# Side-chain substitutions in a minibinder against a DUF3368 domain-containing protein

The target is a bacterial DUF3368 domain-containing protein.

Target sequence: MTDKLTVVITDTSCFIILEKLQALHLLPQLFGNIITTPEIAAEYGNPLPDWVNIQTVTNTELQQQLAQQVDPGEASAIALAAEIDCDYLLTDDKDARKLAAKRGIAIKGSGGVLLLAKELGAIPLLKPYLEKMQQTNFRISSQLIEALLRDAGE

Starting binder sequence: NKGEEKITEKKLKLHLKRVRKKAYLFPDNEEQMREYIKKLIRFMFPNASEEQFNYLLELGMNEYREMIAKGEKYEVQV

A model of the two together, with the target as the first chain:
């Protein structure tokens, strides 16, 4: 096994979505270092697991500039991603994804995290997680479900 | 309101957009959503008078309740 740690910065929505799916534990199975910001920890509202590393943004000027376009939690996550070497920013917010992409920050959403979990064998089947998600306040289009299941070989 | 927070149409639209995006986080917890909106007002409108604050809070809570009543859902991405 490689010793390289995959570093991700996780926003509030990814924590909430995975918690509702009883899948929060997948993050440390998939990624070597799970980082978030104090702003996101406060938004989440519950204690984060001990394996989540909380790191404060140092470039507060960039953070304040981003906060004019996205909410404070999202601004903190993008600013942190711009100043540390991370492999992915985990976010489902379209505006945050767009801003991060403009800065060359690689992104993954909650659907992509679940697909990766299937591909790496952390879960035996993707389909039950997608079905459980449809019974929550989160939406995933039928086209995306079909694409994700195809990619998972289901 | 000279010397007070200027509530422009652009900032108001942004405030309500941020409320809508977060409604999915607290779909059954109106109290927690209220506290989030209060923090958002203090961030976006730091010089708001008490009357401006209460107006923005009421607008935000109405937006949240409308989204919950419509069954609005948060869109998941890849």
């Amino acid at each position: 096994m490689t010793d390289k740690l995959t570093v991700v910065i996780t926003d509030t929505s990814c924590f909430i979505i995975l918690e509702k799916l009883q899948a929060l534990h997948l993050l440390p199975q998939l990624f070597g270092n799970i980082i978030t910001t104090p702003e996101i920890a406060a938004e989440y509202g519950n204690p984060l697991p001990d394996w989540v590393n909380i790191q404060t943004v140092t470039n507060t000027e960039l953070q304040q500039q981003l906060a004019q376009q996205v909410d404070p939690g999202e601004a903190s996550a993008i600013a942190l991603a711009a100043e540390i070497d991370c492999d992915y920013l985990l976010t489902d917010d379209k505006d945050a994804r767009k801003l991060a992409a403009k800065r060359g920050i690689a992104i993954k959403g909650s659907g992509g995290v679940l697909l990766l979990a299937k591909e790496l064998g952390a879960i035996p089947l993707l389909k039950p997680y997608l079905e459980k998600m449809q019974q929550t306040n989160f939406r995933i289009s039928s086209q995306l479900i079909e694409a994700l299941l195809r990619d998972a070989g289901e | 309101n000279k010397g007070e927070e200027k509530i422009t149409e652009k900032k108001l639209k942004l405030h309500l957009k941020r409320v809508r995006k977060k409604a999915y986080l607290f779909p059954d917890n109106e109290e927690q959503m209220r506290e989030y909106i209060k923090k958002l007002i203090r961030f976006m409108f730091p010089n708001a008078s008490e009357e401006q604050f209460n107006y923005l809070l009421e607008l935000g809570m109405n937006e949240y309740r409308e989204m919950i009543a419509k069954g609005e859902k948060y869109e998941v991405q890849v």

Every structure and every effect on binding described here is predicted by computation rather than measured.

## The binder's helices and C-terminal loop

In round 1, the L25I and L40Q variant is predicted to be far less able to bind than the parent, the best design so far. Binder Leu25, in helix 1, originally rests against target Thr12 and Ile16, and binder Leu40, in helix 2, against target Pro72. The variant cannot be placed reliably, but a β-branched isoleucine or a polar glutamine could disturb this packing.

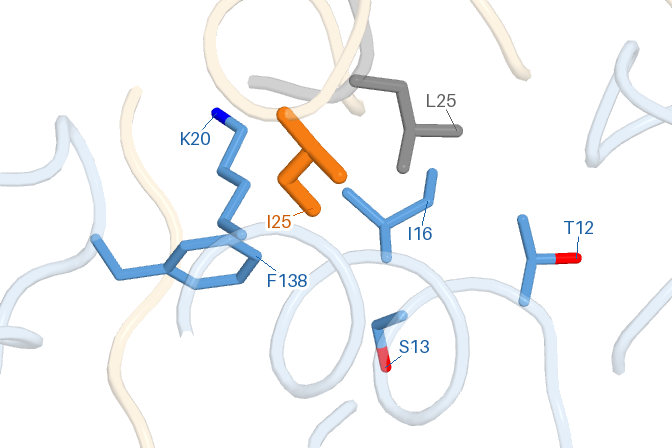
L25I is shown with the old side chain in gray, the new one in orange, and target Thr12, Ser13, Ile16 and Phe138 in blue. The close-ups each come from a single predicted structure, whose polar contacts are dashed; some don't hold up in repeat predictions, and the text doesn't count them.

Once Q32D, E75L and V76P are made in round 2, the binder is expected to grip far more loosely, and its placement becomes uncertain. In the parent, Gln32 only grazes the target, Glu75 pairs with target Lys94, and Val76 lies against target Ser110 and Met133 while bonding backbone to backbone with target Arg139. Proline lacks an amide hydrogen and may disrupt that pairing.

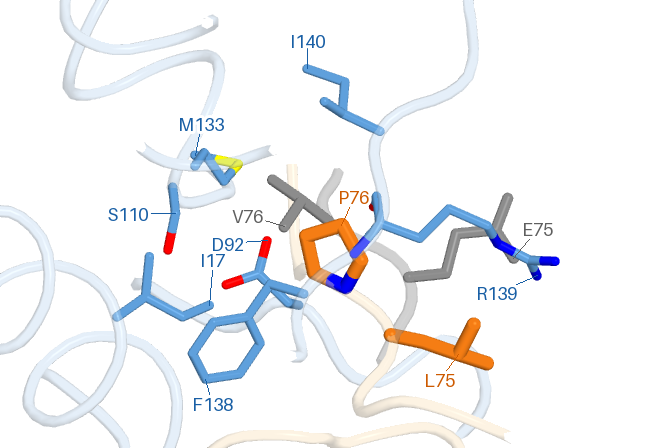
V76P and E75L are overlaid on the parent's pose beside target Ser110, Met133, Phe138 and Arg139.

With K21V and F26Y in round 3, the predicted hold loosens. Binder Lys21 forms salt bridges with target Asp93 and Asp95, whereas binder Phe26 scarcely reaches target Glu43. No dependable pose emerges, but losing a positive charge beside these aspartates is a plausible cause.

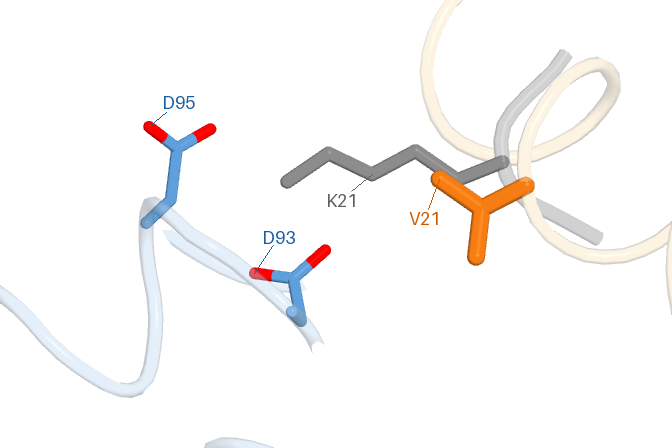
K21V is overlaid on the parent's pose beside target Asp93 and Asp95.

Should R18F, F43Y and Q77G be adopted in round 4, the target is predicted to be held more tightly, and this variant becomes the parent. Binder position 18 trades hydrogen bonds to the backbone of target Ala67 and Val70 for aromatic packing across Gln69, Val70 and Asp71. Binder Tyr43 keeps the contacts with target Ala67 and Pro72. Binder Gly77 gives up packing against target Asp92, Lys94 and Arg97 but retains its backbone bonds to Asp92, Ser110 and Gly111, suggesting that the main chain matters most here. No single substitution can be credited.

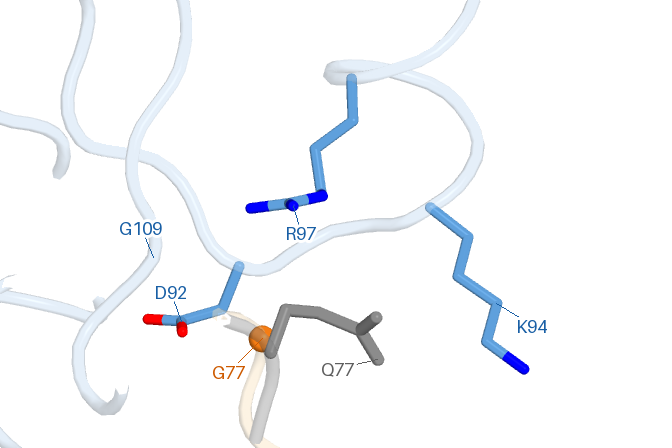
Q77G is shown with target Asp92, Lys94, Arg97 and Gly109.

What F18Y, Q32L and K73E do to predicted binding in round 5 is reduce it. Binder Tyr18 gains a hydrogen bond to target Val70 but leaves Gln69, and binder Leu32 replaces a bond to target Tyr44 with contact at Gly45. Unlike the lysine, binder Glu73 cannot donate hydrogen bonds to the backbone of target Gln134 and Thr136, and it touches only target Arg139.

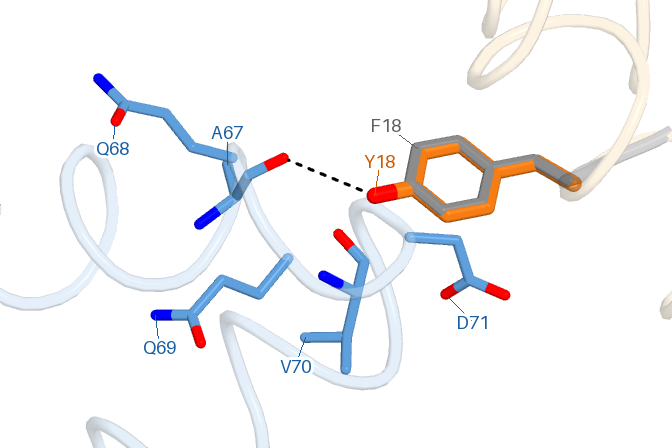
F18Y is shown against the target segment from Ala67 to Asp71.

The K17W and Y74P variant of round 6 is predicted to leave the binder far less able to bind, with no trustworthy pose. Tryptophan cannot reproduce the salt bridge from binder Lys17 to target Asp95. Binder Tyr74 nestles among target Ser13, Ile17, Asp92 and Phe138 and pairs with the backbone of Asn137 and Arg139, so proline probably compromises both roles.

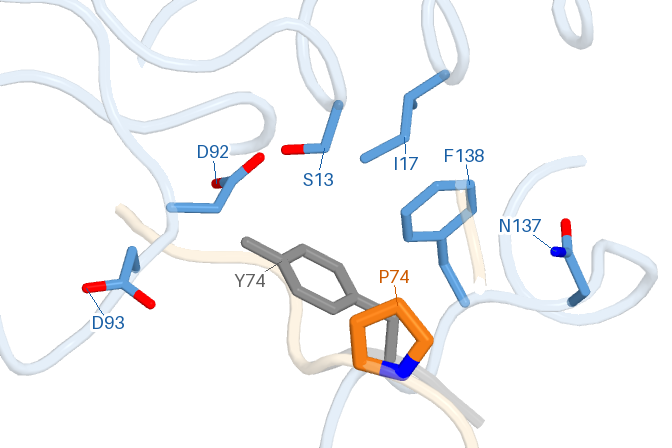
Y74P is shown among target Ser13, Ile17, Asp92, Asn137 and Phe138.

## The target surface around Glu43 and Pro72

Once Y24L, K39F and N62K are made in round 7, the binder is expected to grip more tightly, and all three are carried forward. Binder Lys39 only brushes target Ala42, whereas the new phenylalanine lies against target Glu39 and Pro72. Binder Leu24 preserves a backbone bond to target Asn137, and binder position 62 makes no lasting contact either way. The added packing is the most visible gain, though it is not tested alone.

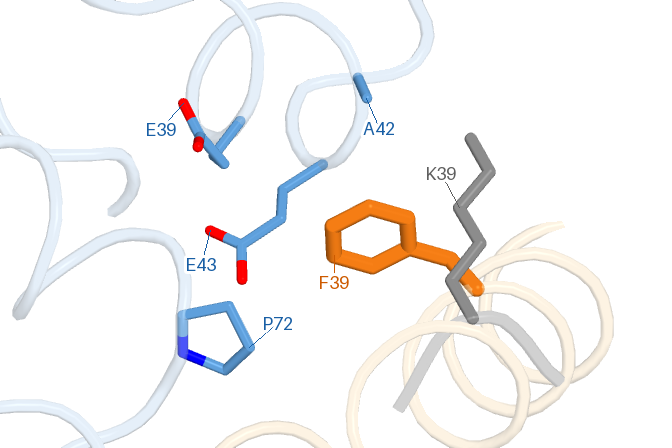
K39F is shown with target Glu39, Ala42, Glu43 and Pro72.

With F18A, Y36E and E75T in round 8, the modelled hold loosens greatly. Binder Ala18 loses nearly all the ring's packing, binder Glu36 brings a like charge close to target Glu43, and binder Thr75 forfeits the parent's salt bridge to target Arg139. Lost surface and poorer charge matching may both contribute.

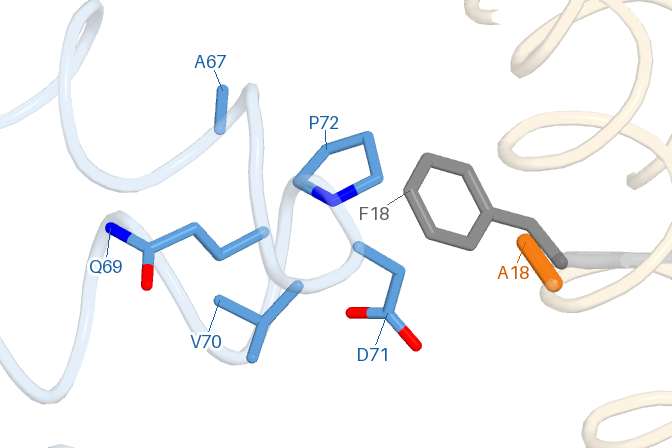
F18A is shown beside target Gln69, Val70 and Asp71.

Should F26H, F39D and L40M be adopted in round 9, the target is predicted to be held about equally tightly, so the parent stays. Binder His26 exchanges packing against target Ile16 for a bond to the backbone of Glu43, and binder Met40 still covers target Pro72. Binder Asp39 loses the ring's contacts, which suggests that they are either dispensable or offset, perhaps by new salt bridges from binder Lys21 and Lys22 to target Glu74.

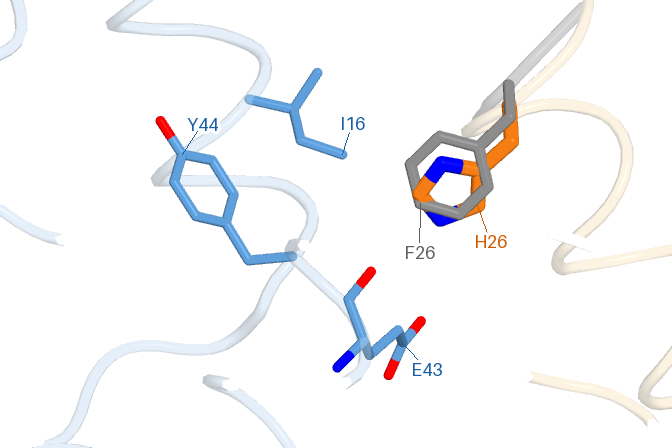
F26H is shown with target Ile16, Glu43 and Tyr44.

What K22R and F26Q do to predicted binding in round 10 is improve it, and both enter the parent. Binder Arg22 bonds to the backbone of target Glu43 in place of the lysine's salt bridges to Glu43 and Asp71, while binder Gln26 stays against target Ile16. Binder Lys21 now leaves target Asp95 and bridges Asp71 and Glu74 as well as Asp93. The benefit may therefore be indirect, although similar shifts in round 8 accompany a loss.

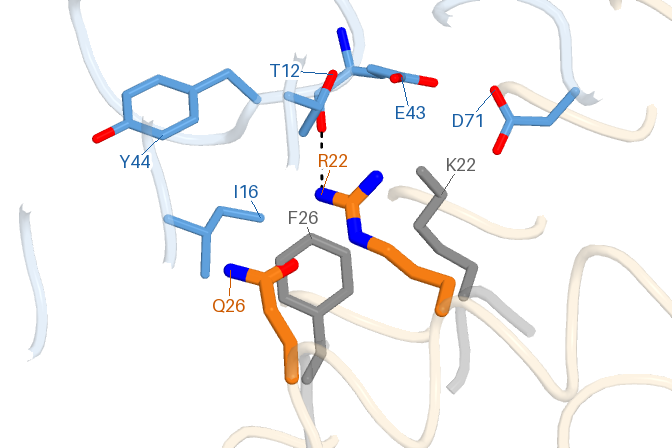
K22R and F26Q are shown with target Ile16, Glu43, Tyr44 and Asp71.

## The target's acidic patch and the loop around Phe138

The R22P, Y74E and E75L variant of round 11 is predicted to be far less able to bind. Binder Pro22 loses the hydrogen bond to target Glu43 and may strain helix 1. Binder Glu74 keeps its backbone pairing but abandons target Ile17 and Asp92 and places a negative charge near Asp93. Binder Leu75 touches target Arg139 without a salt bridge.

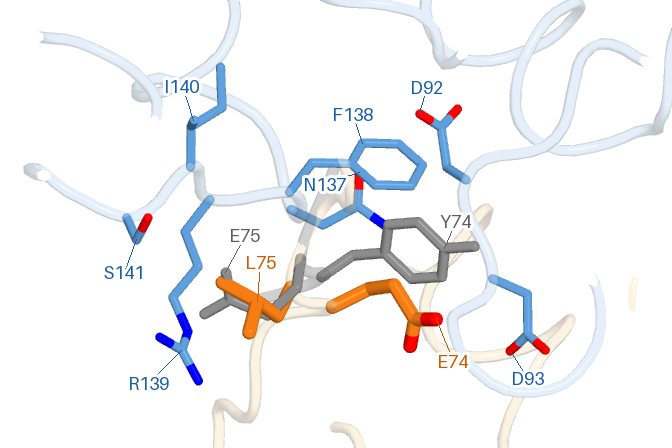
Y74E and E75L are shown with target Asp92, Asp93, Phe138 and Arg139.

Once F18R, K73F and E75W are made in round 12, the binder is expected to grip more loosely than the parent. Binder Arg18 recovers its original hydrogen bonds and adds a salt bridge to target Asp71. However, binder Phe73 cannot bond to target Gln134 and Thr136, and binder Trp75 offers target Arg139 and Ile140 only packing. These polar losses may outweigh anything the arginine restores.

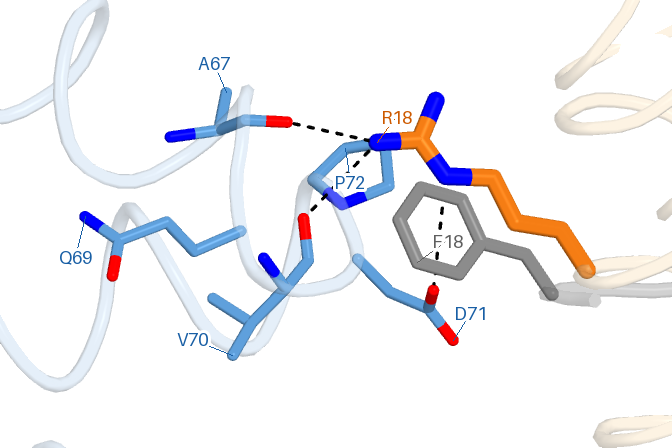
F18R is shown with target Ala67, Val70, Asp71 and Pro72.

With R22F and F39W in round 13, the predicted hold is essentially unchanged, and the parent is retained. Binder Phe22 replaces a hydrogen bond with packing against target Ile16 and Glu43. Binder Trp39 keeps target Ala42, Glu43 and Pro72 and also reaches Glu39. Both sites appear to accommodate large rings without net benefit.

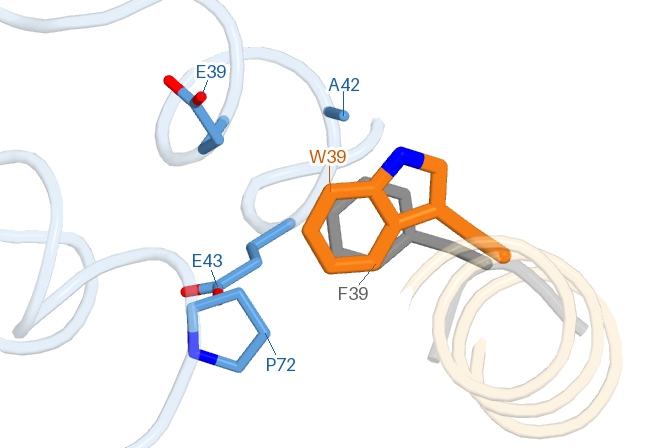
F39W is shown against target Glu39, Ala42, Glu43 and Pro72.

The computed effect of K21E and Q26M in round 14 is to reduce binding. Binder Glu21 loses the salt bridges to target Asp71, Glu74 and Asp93 and instead sits near Asp93 and Asp95, where repulsion is likely. Binder Met26 also keeps only faint contact with target Ile16.

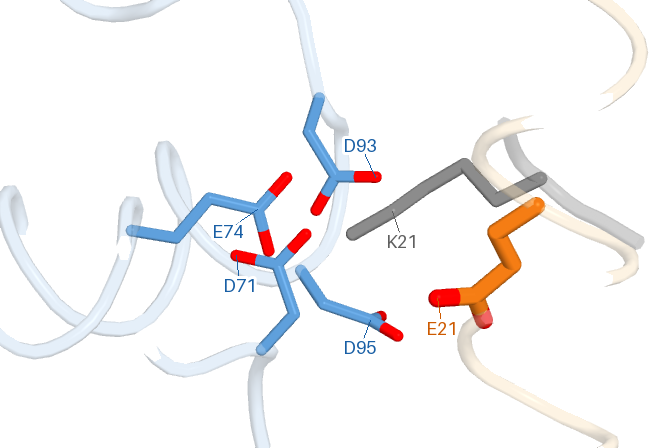
K21E is shown among target Asp71, Glu74, Asp93 and Asp95.

## Nonpolar contacts at target Ile17 and Leu148

In round 15, K17A, Y36T and V78S are predicted to leave the target held far more weakly. Binder Ala17 loses the salt bridge to target Asp95, and binder Thr36 swaps packing against target Glu43 for a bond to its backbone. Binder Ser78 moves from target Gly109 and Leu148 to Arg97, Gly112 and Leu144. The new hydrogen bonds apparently fail to repay the lost charge and nonpolar surface.

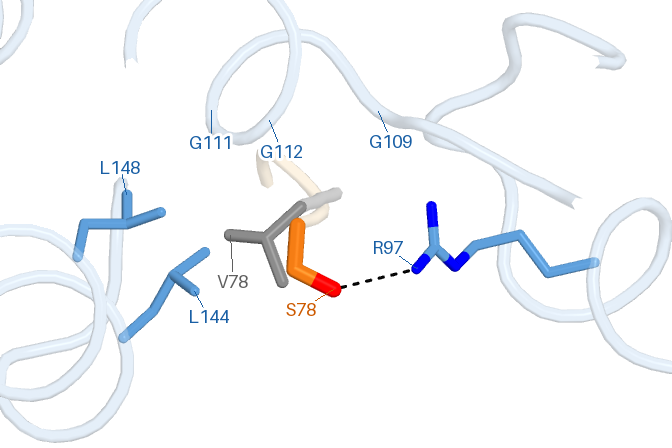
V78S is shown with target Arg97, Gly109, Gly112, Leu144 and Leu148.

The L25G, P27H and V76Y variant of round 16 is expected to be far less able to bind. Binder Leu25 fits against target Ser13, Ile16, Ile17 and Phe138, and glycine keeps almost none of this. Binder Tyr76 retains its backbone bond to target Arg139 but loses Ile17, Ser110, Met133 and Ile140, perhaps because it is too large for the valine's site. Binder His27 contacts target Ile16 instead of Asn137.

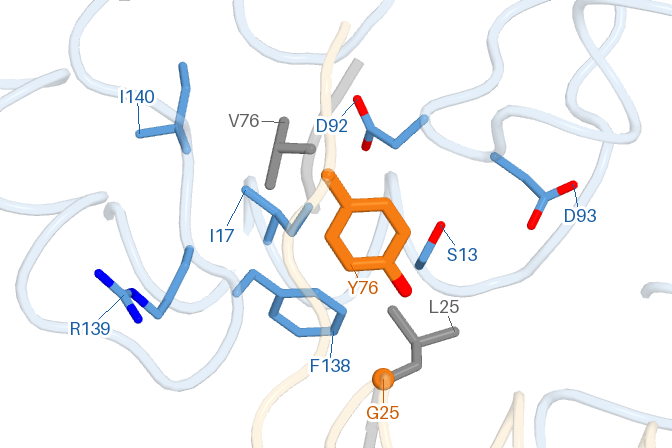
V76Y and L25G are shown with target Ser13, Ile17, Asp92, Phe138 and Arg139.

Once K21M and V78T are made in round 17, the binder is predicted to grip far more loosely. Neutral binder Met21 loses the lysine's salt bridges and hardly meets target Asp93. Binder Thr78 keeps target Gly109 and Leu148 and adds Gly112 and Leu144, though it brings a hydroxyl toward these leucines. The contacts do not explain why this loss exceeds that seen with charge reversal in round 14.

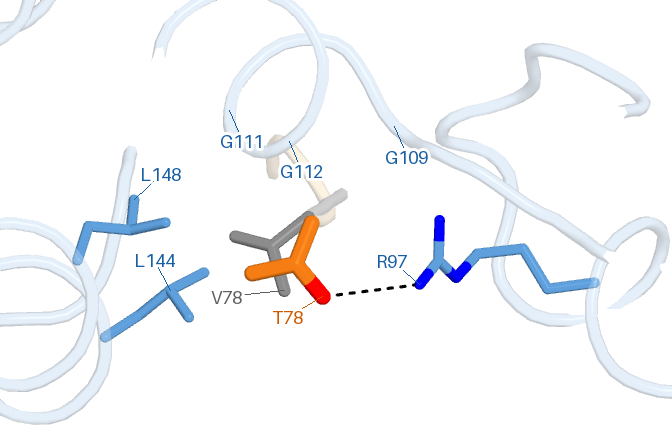
V78T is shown with target Gly109, Gly112, Leu144 and Leu148.

## The interface as a whole

The best design is the round 10 variant, which carries R18F, K22R, Y24L, F26Q, K39F, F43Y, N62K and Q77G. Its interface is modelled with confidence, and it is predicted to bind far better than the starting design.

Final binder sequence: NKGEEKITEKKLKLHLKFVRKRALLQPDNEEQMREYIKFLIRYMFPNASEEQFNYLLELGMKEYREMIAKGEKYEVGV

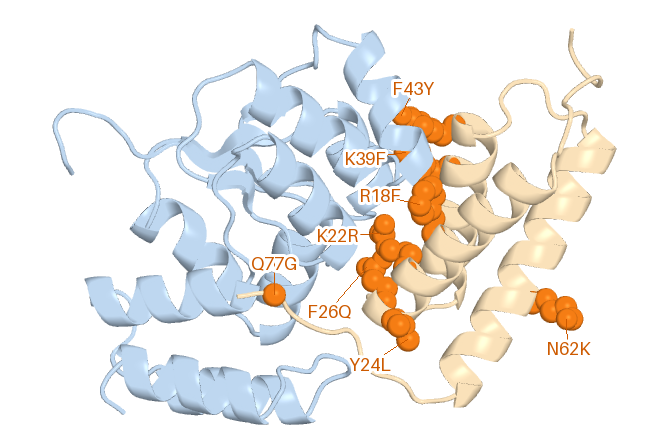
The final complex is shown with the target in pale blue, the binder in pale orange, and side chains that differ from the start as orange spheres.

Because substitutions always come in groups, the preferences of single positions remain inferences. On binder helix 1, the predictions favor Lys21 amid target Asp71, Glu74 and Asp93, with binder Lys17 reaching target Asp95. They also favor binder Phe18 across target Gln69 to Asp71, and binder Leu25 against target Ile16, Ile17 and Phe138. On helix 2, they favor binder Tyr36 beside target Glu43 and a nonpolar side chain at position 40 over target Pro72. Binder positions 22, 26 and 39 appear more permissive.

In the binder's C-terminal loop, the predictions favor a backbone free to pair with target Asn137, Arg139 and Gly109 to Gly111. That loop fares best with a hydrogen bond donor at Lys73, an aromatic ring at Tyr74, an acid at Glu75, compact nonpolar side chains at Val76 and Val78, and glycine between them. The predictions disfavor proline at binder positions 22, 74 and 76, acids at 21, 36 and 74 that face the target's own carboxylates, removal of the charge at 21, and truncation of the side chains at 18 and 25.